# Mutational analysis of a nanobody against a JAB1/MPN/MOV34 protein

The target is a JAB1/MPN/MOV34 metalloenzyme domain-containing protein from unclassified Chloroflexota.

Target sequence: MSPDSVQISQTAMRIMERQVREAAPLEACGLVGGPPGRGQLVLPVENAAASPTRFRMAPQGQLDALFSLERRGLELVAIYHSHPAGPVMPSATDLEEAAYPEAAYLIWAPDATGWSCRAFALREGQFQLVPLEVVG

Starting nanobody, numbered sequentially along the chain: QVQLQESGGGLVQAGGSLRLSCAASGSTSSIFFMGWYRQAPGKEREFVAGIFGNGITFYADSVKGRFTISRDNDTVYLQMNSLKPEDTAVYYCAALPFDPRRRGLLKLYWGQGTQVTVSS

The two are predicted to dock like this:
Amino acid sequence: MSPDSVQISQTAMRIMERQVREAAPLEACGLVGGPPGRGQLVLPVENAAASPTRFRMAPQGQLDALFSLERRGLELVAIYHSHPAGPVMPSATDLEEAAYPEAAYLIWAPDATGWSCRAFALREGQFQLVPLEVVG
Amino acid sequence: QVQLQESGGGLVQAGGSLRLSCAASGSTSSIFFMGWYRQAPGKEREFVAGIFGNGITFYADSVKGRFTISRDNDTVYLQMNSLKPEDTAVYYCAALPFDPRRRGLLKLYWGQGTQVTVSS
């Protein structure tokens, strides 16, 4: 079941922002895990597409991250990637390639002052904006 | 509980083919990853091939070009061609869904294994 909102720690938000900023102009991606109801652990995954306009998590890195969450007893809270050329909205390709229909999706894109992030849930075949609450 | 039922193992001569299948039942959520691992006598369990929910596949170097993984919903298949005696092992299906008892948590499930024996 898709989430109604997403809670992400301030530290996790900063780690993701740094990584998407440093990867620009290429798209960056990864997973966010944590204790129930809170994304705290950022697990970056190599973008095997090596592209400014698309991402594909490298398969071994993706599996390693998923196993890490499982071994630690942590929830898969969100998947993130960046749009270095914007917008802070999922693309049609993002919808077609969504692999985790029950997780939240975080999209990072630059704005006038830096980088911003929005959260989405996949519902009835479409991404819908959901509240992103930065905690801690 | 997610349960994995493997089939298709057996005895085959080198150069032959086998097709393994593994059906996952009892999942109420998407299964993010399904795959095959193998364990030869006296060795550790090793990755063979995997497939994610979006259809992306990947393989251990030792089987690339000979093995093909595919997936239809919650059933995964491993087509094994050009089999070598070194492929002899117990093959285990693995699946990684959300834990049906604990919302939001992943749980790794293993099948019981199916023996593949490749004679020279």
């Amino acid at each position: 079941m898709s989430p109604d909102s997403v809670q992400i720690s301030q530290t996790a938000m900063r780690i993701m922002e740094r990584q998407v900023r440093e990867a620009a102009p290429l798209e960056a991606c990864g997973l966010v895990g944590g204790p129930p109801g809170r994304g705290q652990l950022v697990l970056p995954v190599e973008n095997a597409a090596a592209s400014p306009t698309r991402f594909r998590m490298a398969p071994q890195g993706q599996l390693d991250a998923l196993f890490s969450l499982e071994r630690r007893g942590l929830e898969l809270v969100a998947i993130y990637h960046s749009h270095p050329a914007g917008p802070v909205m999922p693309s049609a390709t993002d919808l077609e390639e969504a692999a985790y229909p029950e997780a939240a999706y975080l999209i990072w894109a630059p704005d006038a002052t830096g980088w911003s992030c929005r959260a989405f849930a996949l519902r009835e075949g479409q991404f819908q904006l959901v509240p992103l609450e930065v905690v801690g | 509980q997610v349960q994995l039922q493997e089939s298709g193992g057996g005895l085959v001569q080198a150069g032959g083919s086998l097709r393994l299948s593994c059906a996952a039942s009892g999942s109420t959520s998407s299964i993010f990853f399904m795959g095959w691992y193998r364990q030869a006598p006296g060795k550790e369990r090793e990755f063979v091939a995997g497939i994610f929910g979006n259809g992306i596949t990947f393989y251990a170097d030792s089987v690339k070009g000979r093995f093909t993984i595919s997936r239809d919903n919650d059933t995964v298949y491993l087509q094994m061609n050009s089999l070598k005696p070194e492929d002899t092992a117990v093959y285990y299906c693995a699946a990684l869904p959300f834990d049906p008892r604990r919302r939001g948590l992943l749980k790794l499930y293993w099948g019981q294994g199916t023996q593949v024996t490749v004679s020279s």

All structures and outcomes here are computational predictions, and no binding has been measured.

## 1. S30R

In the binder's CDR1, S30 rests against target P101 and forms a backbone hydrogen bond with target E102. The thing to know about S30R is that it leaves the predicted interaction about the same. Arginine finds no stable partner, while binder F47 gains contact with target L63, so the serine's contacts appear dispensable. Only improvements enter the template, the best design so far, which remains the starting nanobody.

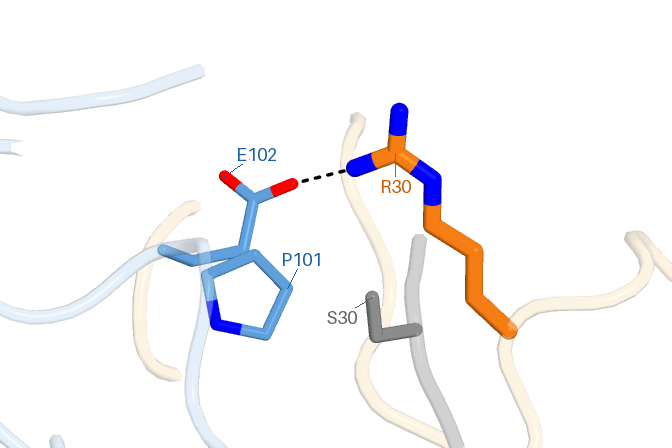
S30R beside target P101 and E102, with the old side chain gray, the new one orange and target residues blue. Only one of the repeated predictions is pictured each time, with dashes for its possible hydrogen bonds; only those that persist from model to model count as bonds in the text.

## 2. F32W, L106R and K107L

Binder F32 contacts target Y100, L106 meets target L66 and E70, and K107 grazes E70. The triple mutant is predicted to grip the target far less tightly. It has no reliable modelled placement, so contacts cannot identify the cause.

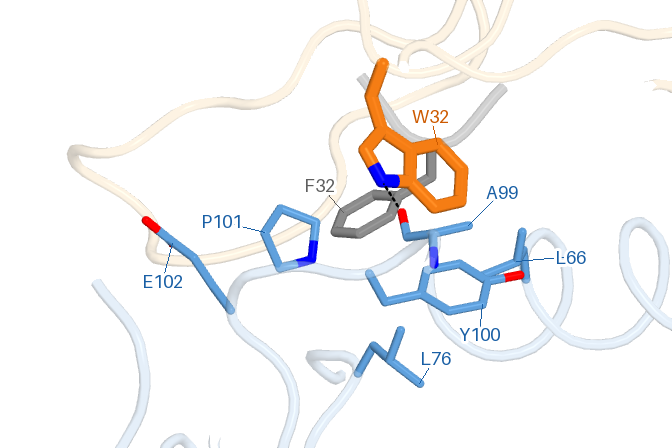
F32W near target L66, Y100 and E102.

## 3. L108K

L108, in CDR3, lies against target F67 and E70, with a backbone hydrogen bond to the latter. Engineered into the template, L108K greatly loosens predicted binding. No convincing complex forms, suggesting that a hydrophobic neighbour for F67 matters more than a charge complementary to E70.

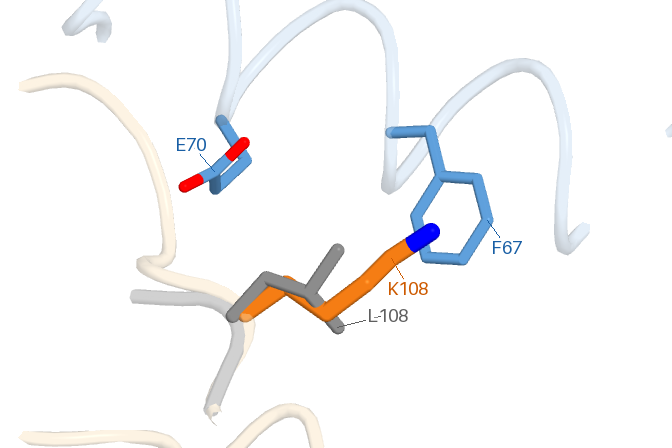
L108K laid onto the template's pose, beside target F67 and E70.

## 4. F98L

F98, also in CDR3, touches target E102. Relative to the template, F98L makes the nanobody a better predicted binder, and it is retained. Leucine keeps that contact, while binder F32 gains target E102 and binder F58 gains target Q60. The smaller side chain may let the surfaces settle closer.

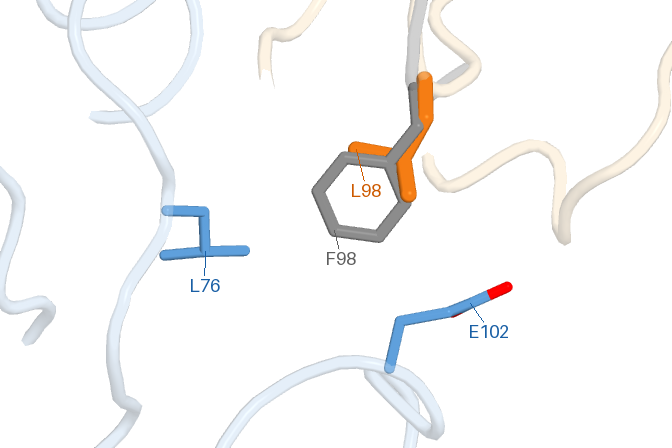
F98L with target L76 and E102.

## 5. K107N

Binder K107 only brushes target E70. Where K107N is made, predicted affinity falls sharply. The binding mode becomes uncertain, which so faint a contact does not explain.

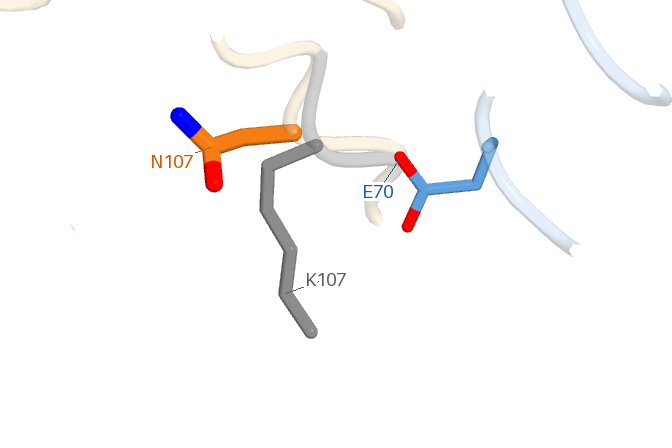
K107N beside target E70.

## 6. S29Y, S30A and L106M

In CDR1, S29 grazes target E102, while S30 hydrogen-bonds to it and touches target P101. Binder L106 contacts target L66 and E70. Together, these mutations greatly weaken the predicted interaction. No dependable complex emerges, and their individual effects cannot be separated.

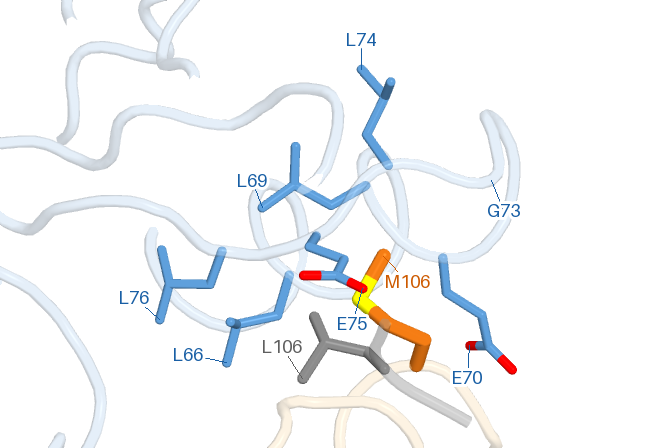
L106M among target L66, L69 and E70.

## 7. F32V, G53R and P97A

Binder F32 sits against target Y100 and E102, whereas G53 in CDR2 and P97 in CDR3 lack lasting contacts. This form is predicted to grip more tightly and becomes the template. V32 keeps Y100, R53 reaches target P101, and A97 remains unengaged, although binder L108 loses its hydrogen bond. The arginine's reach plausibly helps, but its contribution is not isolated.

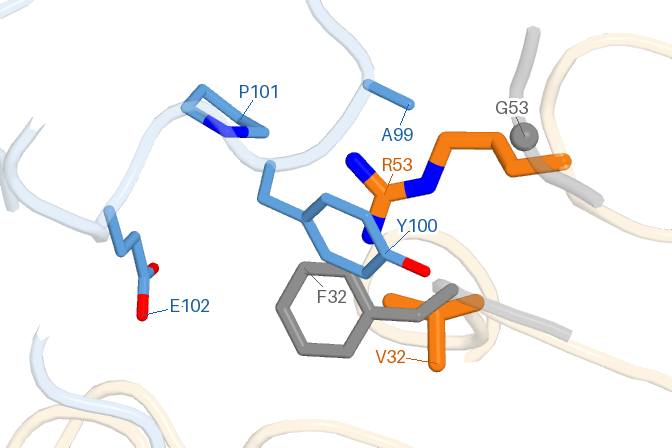
F32V and G53R with target Y100, P101 and E102.

## 8. F33I, N54S and L108E

Binder F33 contacts target L63, N54 meets target A99, and L108 covers target F67 and E70. Introduced into the template, the mutations greatly loosen modelled binding. I33 retains L63 and S54 hardly reaches A99, while E108 loses F67 and places a negative charge near E70. Repulsion may contribute, but lysine also fares badly here, making lost hydrophobic packing the likelier common cause.

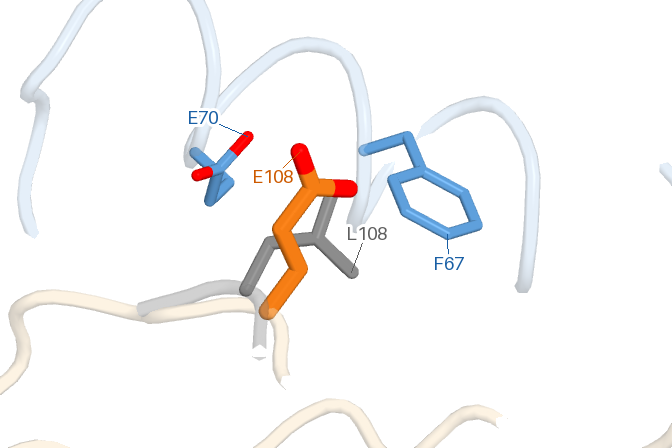
L108E beside target F67 and E70.

## 9. F52M, F58Y and P100K

In CDR2, F52 and F58 share target P59 and L63, and also touch target Q62 and Q60, respectively. Binder P100 skims target E102. Relative to the template, this is a much poorer predicted binder. Y58 keeps its contacts and hydrogen-bonds to Q62, K100 finds no partner, and M52 shifts to target L66 and Y100. Leaving the P59 end of the helix may cost more than the hydrogen bond repays.

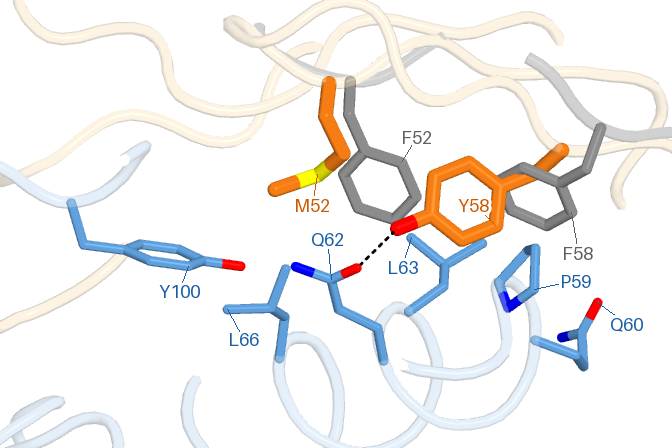
F58Y and F52M among target P59, Q62, L63 and Y100.

## 10. R102N, G104L and L106A

In CDR3, R102 grazes target E75, G104 hydrogen-bonds backbone to backbone with target L76, and L106 contacts target L66, L69 and E70. With these mutations, predicted affinity slips. N102 remains marginal, and L104 keeps the bond while packing against target L76, E102 and A103. However, A106 loses L66 and binder L96 loses E70, so thinner coverage of the helix may outweigh those gains.

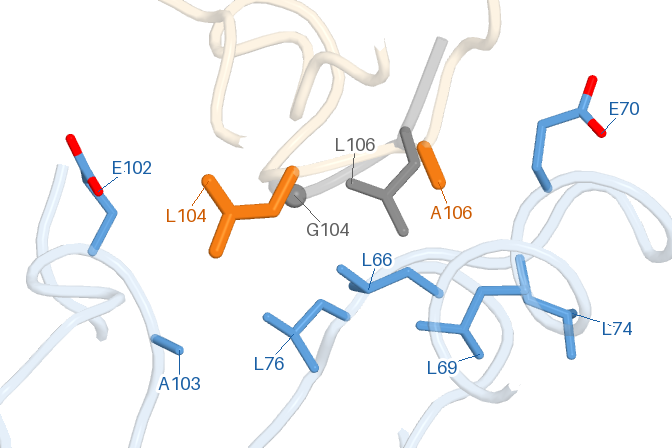
G104L and L106A with target L66, E70 and L76.

## 11. N54G, L96A and G104A

Binder N54 touches target A99, L96 spans target L66, F67 and E70, and G104 bonds to target L76. The main point about this combination is that it greatly weakens the predicted interaction. A104 retains the bond, but G54 disengages, A96 scarcely reaches F67, and binder framework residue Y37 loses F67. Shortening L96 probably leaves a gap in the hydrophobic interface.

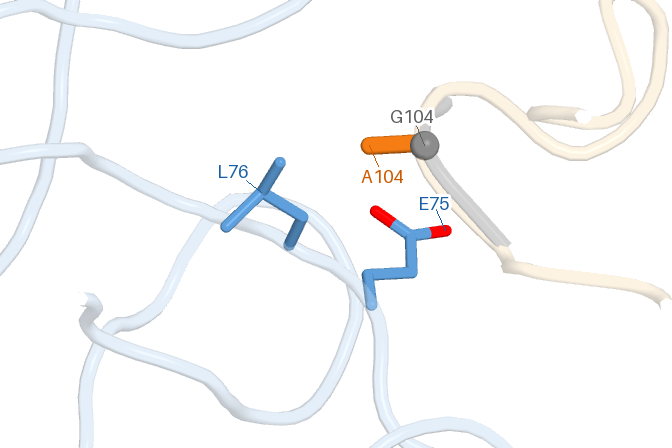
G104A beside target E75 and L76.

## 12. N54D, R103P and K107N

Binder N54 contacts target A99, R103 brushes target M1 and E75, and K107 grazes target E70. The resulting form is expected to grip more tightly, and all three mutations are kept. D54 and N107 make only faint contacts, but P103 packs against target E102. Binder R53 gains a salt bridge to E102 and a hydrogen bond to the A99 backbone.

Proline may stiffen CDR3 in a useful shape. K107N is strongly unfavorable alone in round 5, so its effect seems either context-dependent or offset here.

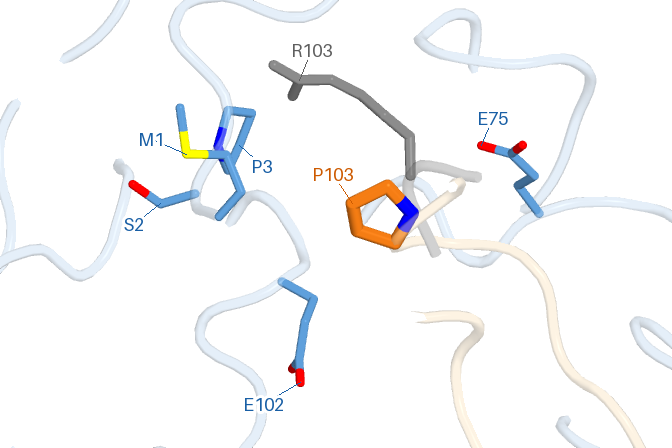
R103P with target M1, E75 and E102.

## 13. F52D, I56F and L106H

Binder F52 covers target P59, Q62 and L63, I56 meets target R56, and L106 lies along target L66, L69 and E70. Built into the template, these mutations severely loosen predicted binding. No reliable placement remains, possibly because two hydrophobic anchors become polar at once.

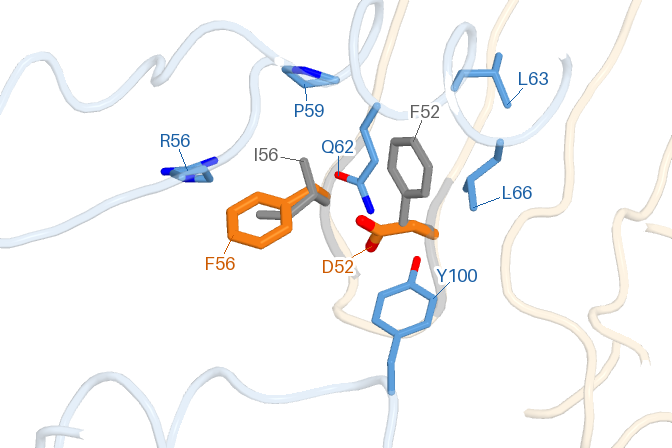
F52D and I56F laid onto the template's pose, near target R56, P59 and L63.

## 14. R53K, G104D and N107S

Binder R53 engages target A99 and E102, G104 bonds to target L76, and N107 skims target E70. Relative to the template, the variant is a far poorer predicted binder. S107 stays peripheral, but K53 loses both polar interactions. D104 keeps its bond yet sits near the like-charged target E75, which loses its salt bridge to binder R102. Repulsion and the loss of arginine's branched hydrogen-bonding group may both contribute.

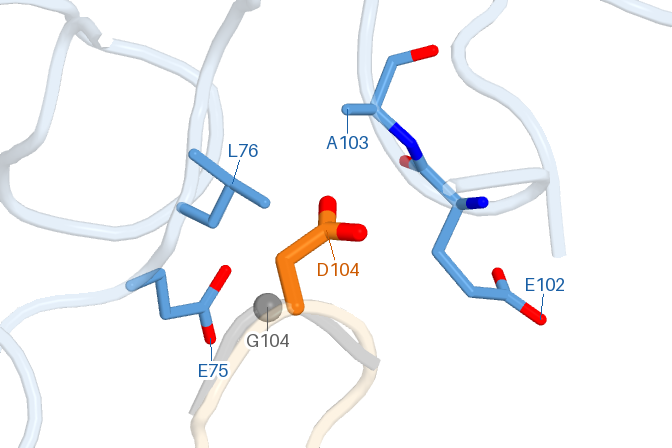
G104D near target E75, L76 and E102.

## 15. V32I, R53M and L106Y

Binder V32 touches target Y100, R53 holds target A99 and E102, and L106 contacts target L66, L69 and E70. Where these mutations are made, computed affinity declines. I32 makes only glancing contacts and M53 has no stable partner. Y106 leaves the helix for target L76, Y100 and E102, and its hydrogen bond to E102 apparently cannot offset these losses.

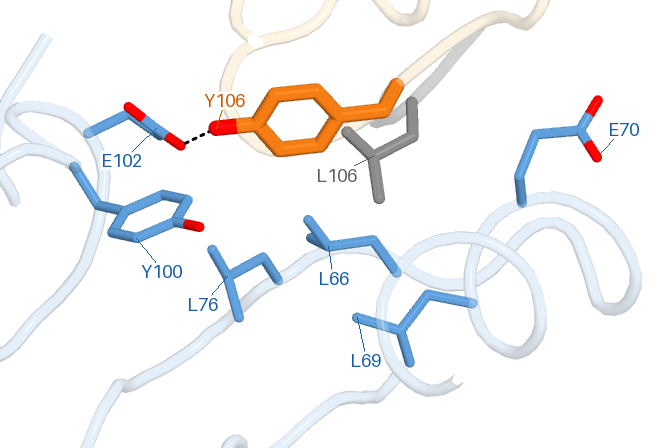
L106Y among target L66, L76, Y100 and E102.

## 16. F52M

Binder F52 rests on target P59, Q62 and L63. The thing to know about F52M alone is that it greatly weakens the predicted interaction. Methionine loses P59, as in round 9, and other contacts rearrange, with binder Y37 releasing target F67. A broad, rigid ring probably fits this helical surface better than a flexible chain.

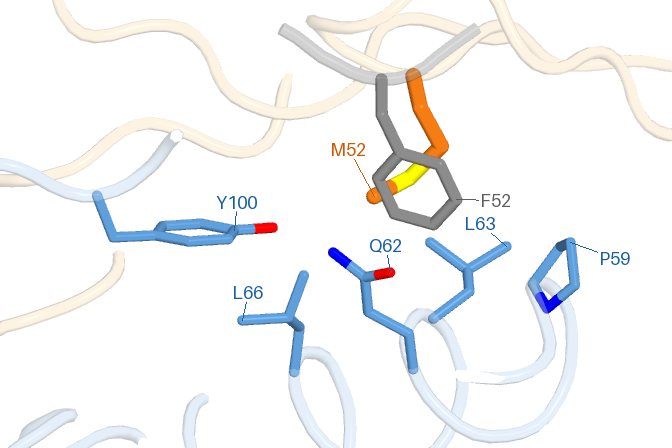
F52M beside target P59, Q62 and L63.

## 17. V32I, F33W and P103G

Binder V32, F33 and P103 contact target Y100, L63 and E102, respectively. This form is predicted to grip less tightly. I32 adds target L66 and W33 adds target F67, but G103 loses E102 and binder R102 loses its salt bridge to target E75. A more flexible CDR3 may outweigh the extra packing.

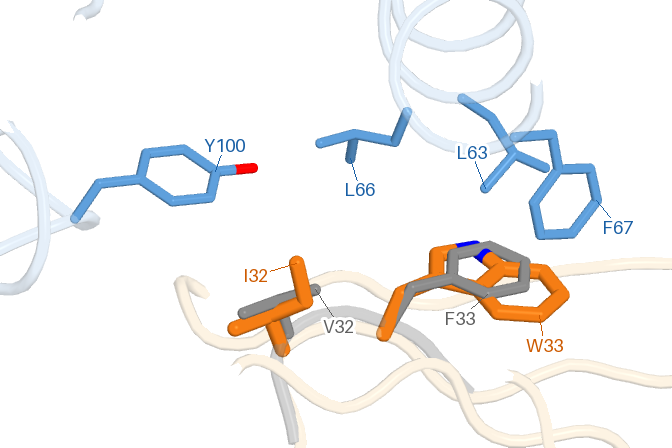
V32I and F33W with target L63, L66, F67 and Y100.

## 18. L105Y

L105, in CDR3, lies against E75 on a target strand. Engineered into the template, L105Y loosens predicted binding. Tyrosine adds target G73 and L74, but binder R53 loses its salt bridge to target E102, and binder L98 loses contact with that residue. The larger ring may displace the binder from these more useful interactions.

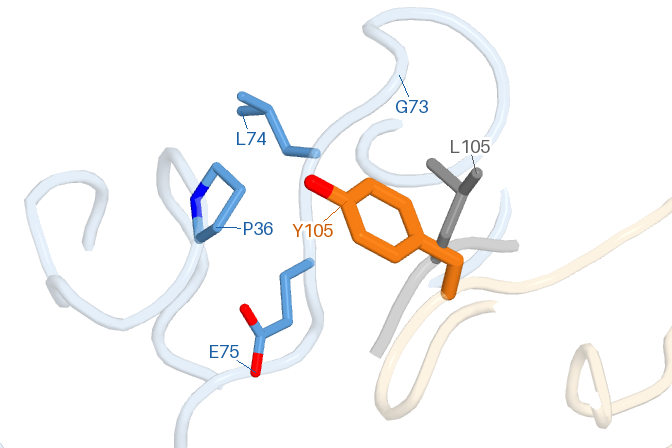
L105Y with target G73, L74 and E75.

## The resulting design

The best design comes from round 12 and is predicted to bind far better than the start. It carries F32V, G53R, N54D, P97A, F98L, R103P and K107N.

Final sequence: QVQLQESGGGLVQAGGSLRLSCAASGSTSSIVFMGWYRQAPGKEREFVAGIFRDGITFYADSVKGRFTISRDNDTVYLQMNSLKPEDTAVYYCAALALDPRRPGLLNLYWGQGTQVTVSS

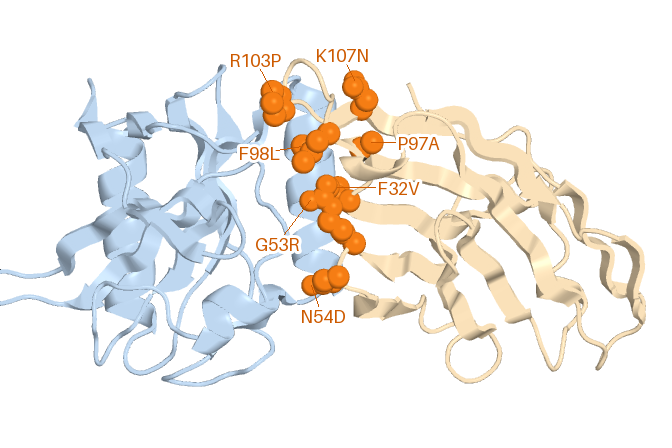
The final complex, with the target pale blue, the binder pale orange and side chains that differ from the start as orange spheres.

The predictions favor hydrophobic coverage of the target's helical face from P59 to E70. The binder supplies aromatic rings at 33, 37, 47, 52 and 58, and leucines at 96, 106 and 108. Single mutations support F52 and L108 most directly, and favor leucine over an aromatic ring at 98 and 105.

Around this core, the favored binder pairs R53 with target E102 and R102 with target E75. Its G104 bonds to the backbone of target L76, with P103 possibly steadying the loop, although these preferences rest on combined mutations. The predictions discourage charge at binder position 108 and, less directly, acid near target E75 or shortened leucines at 96 and 106. New contacts are not expected to help when they displace these anchors.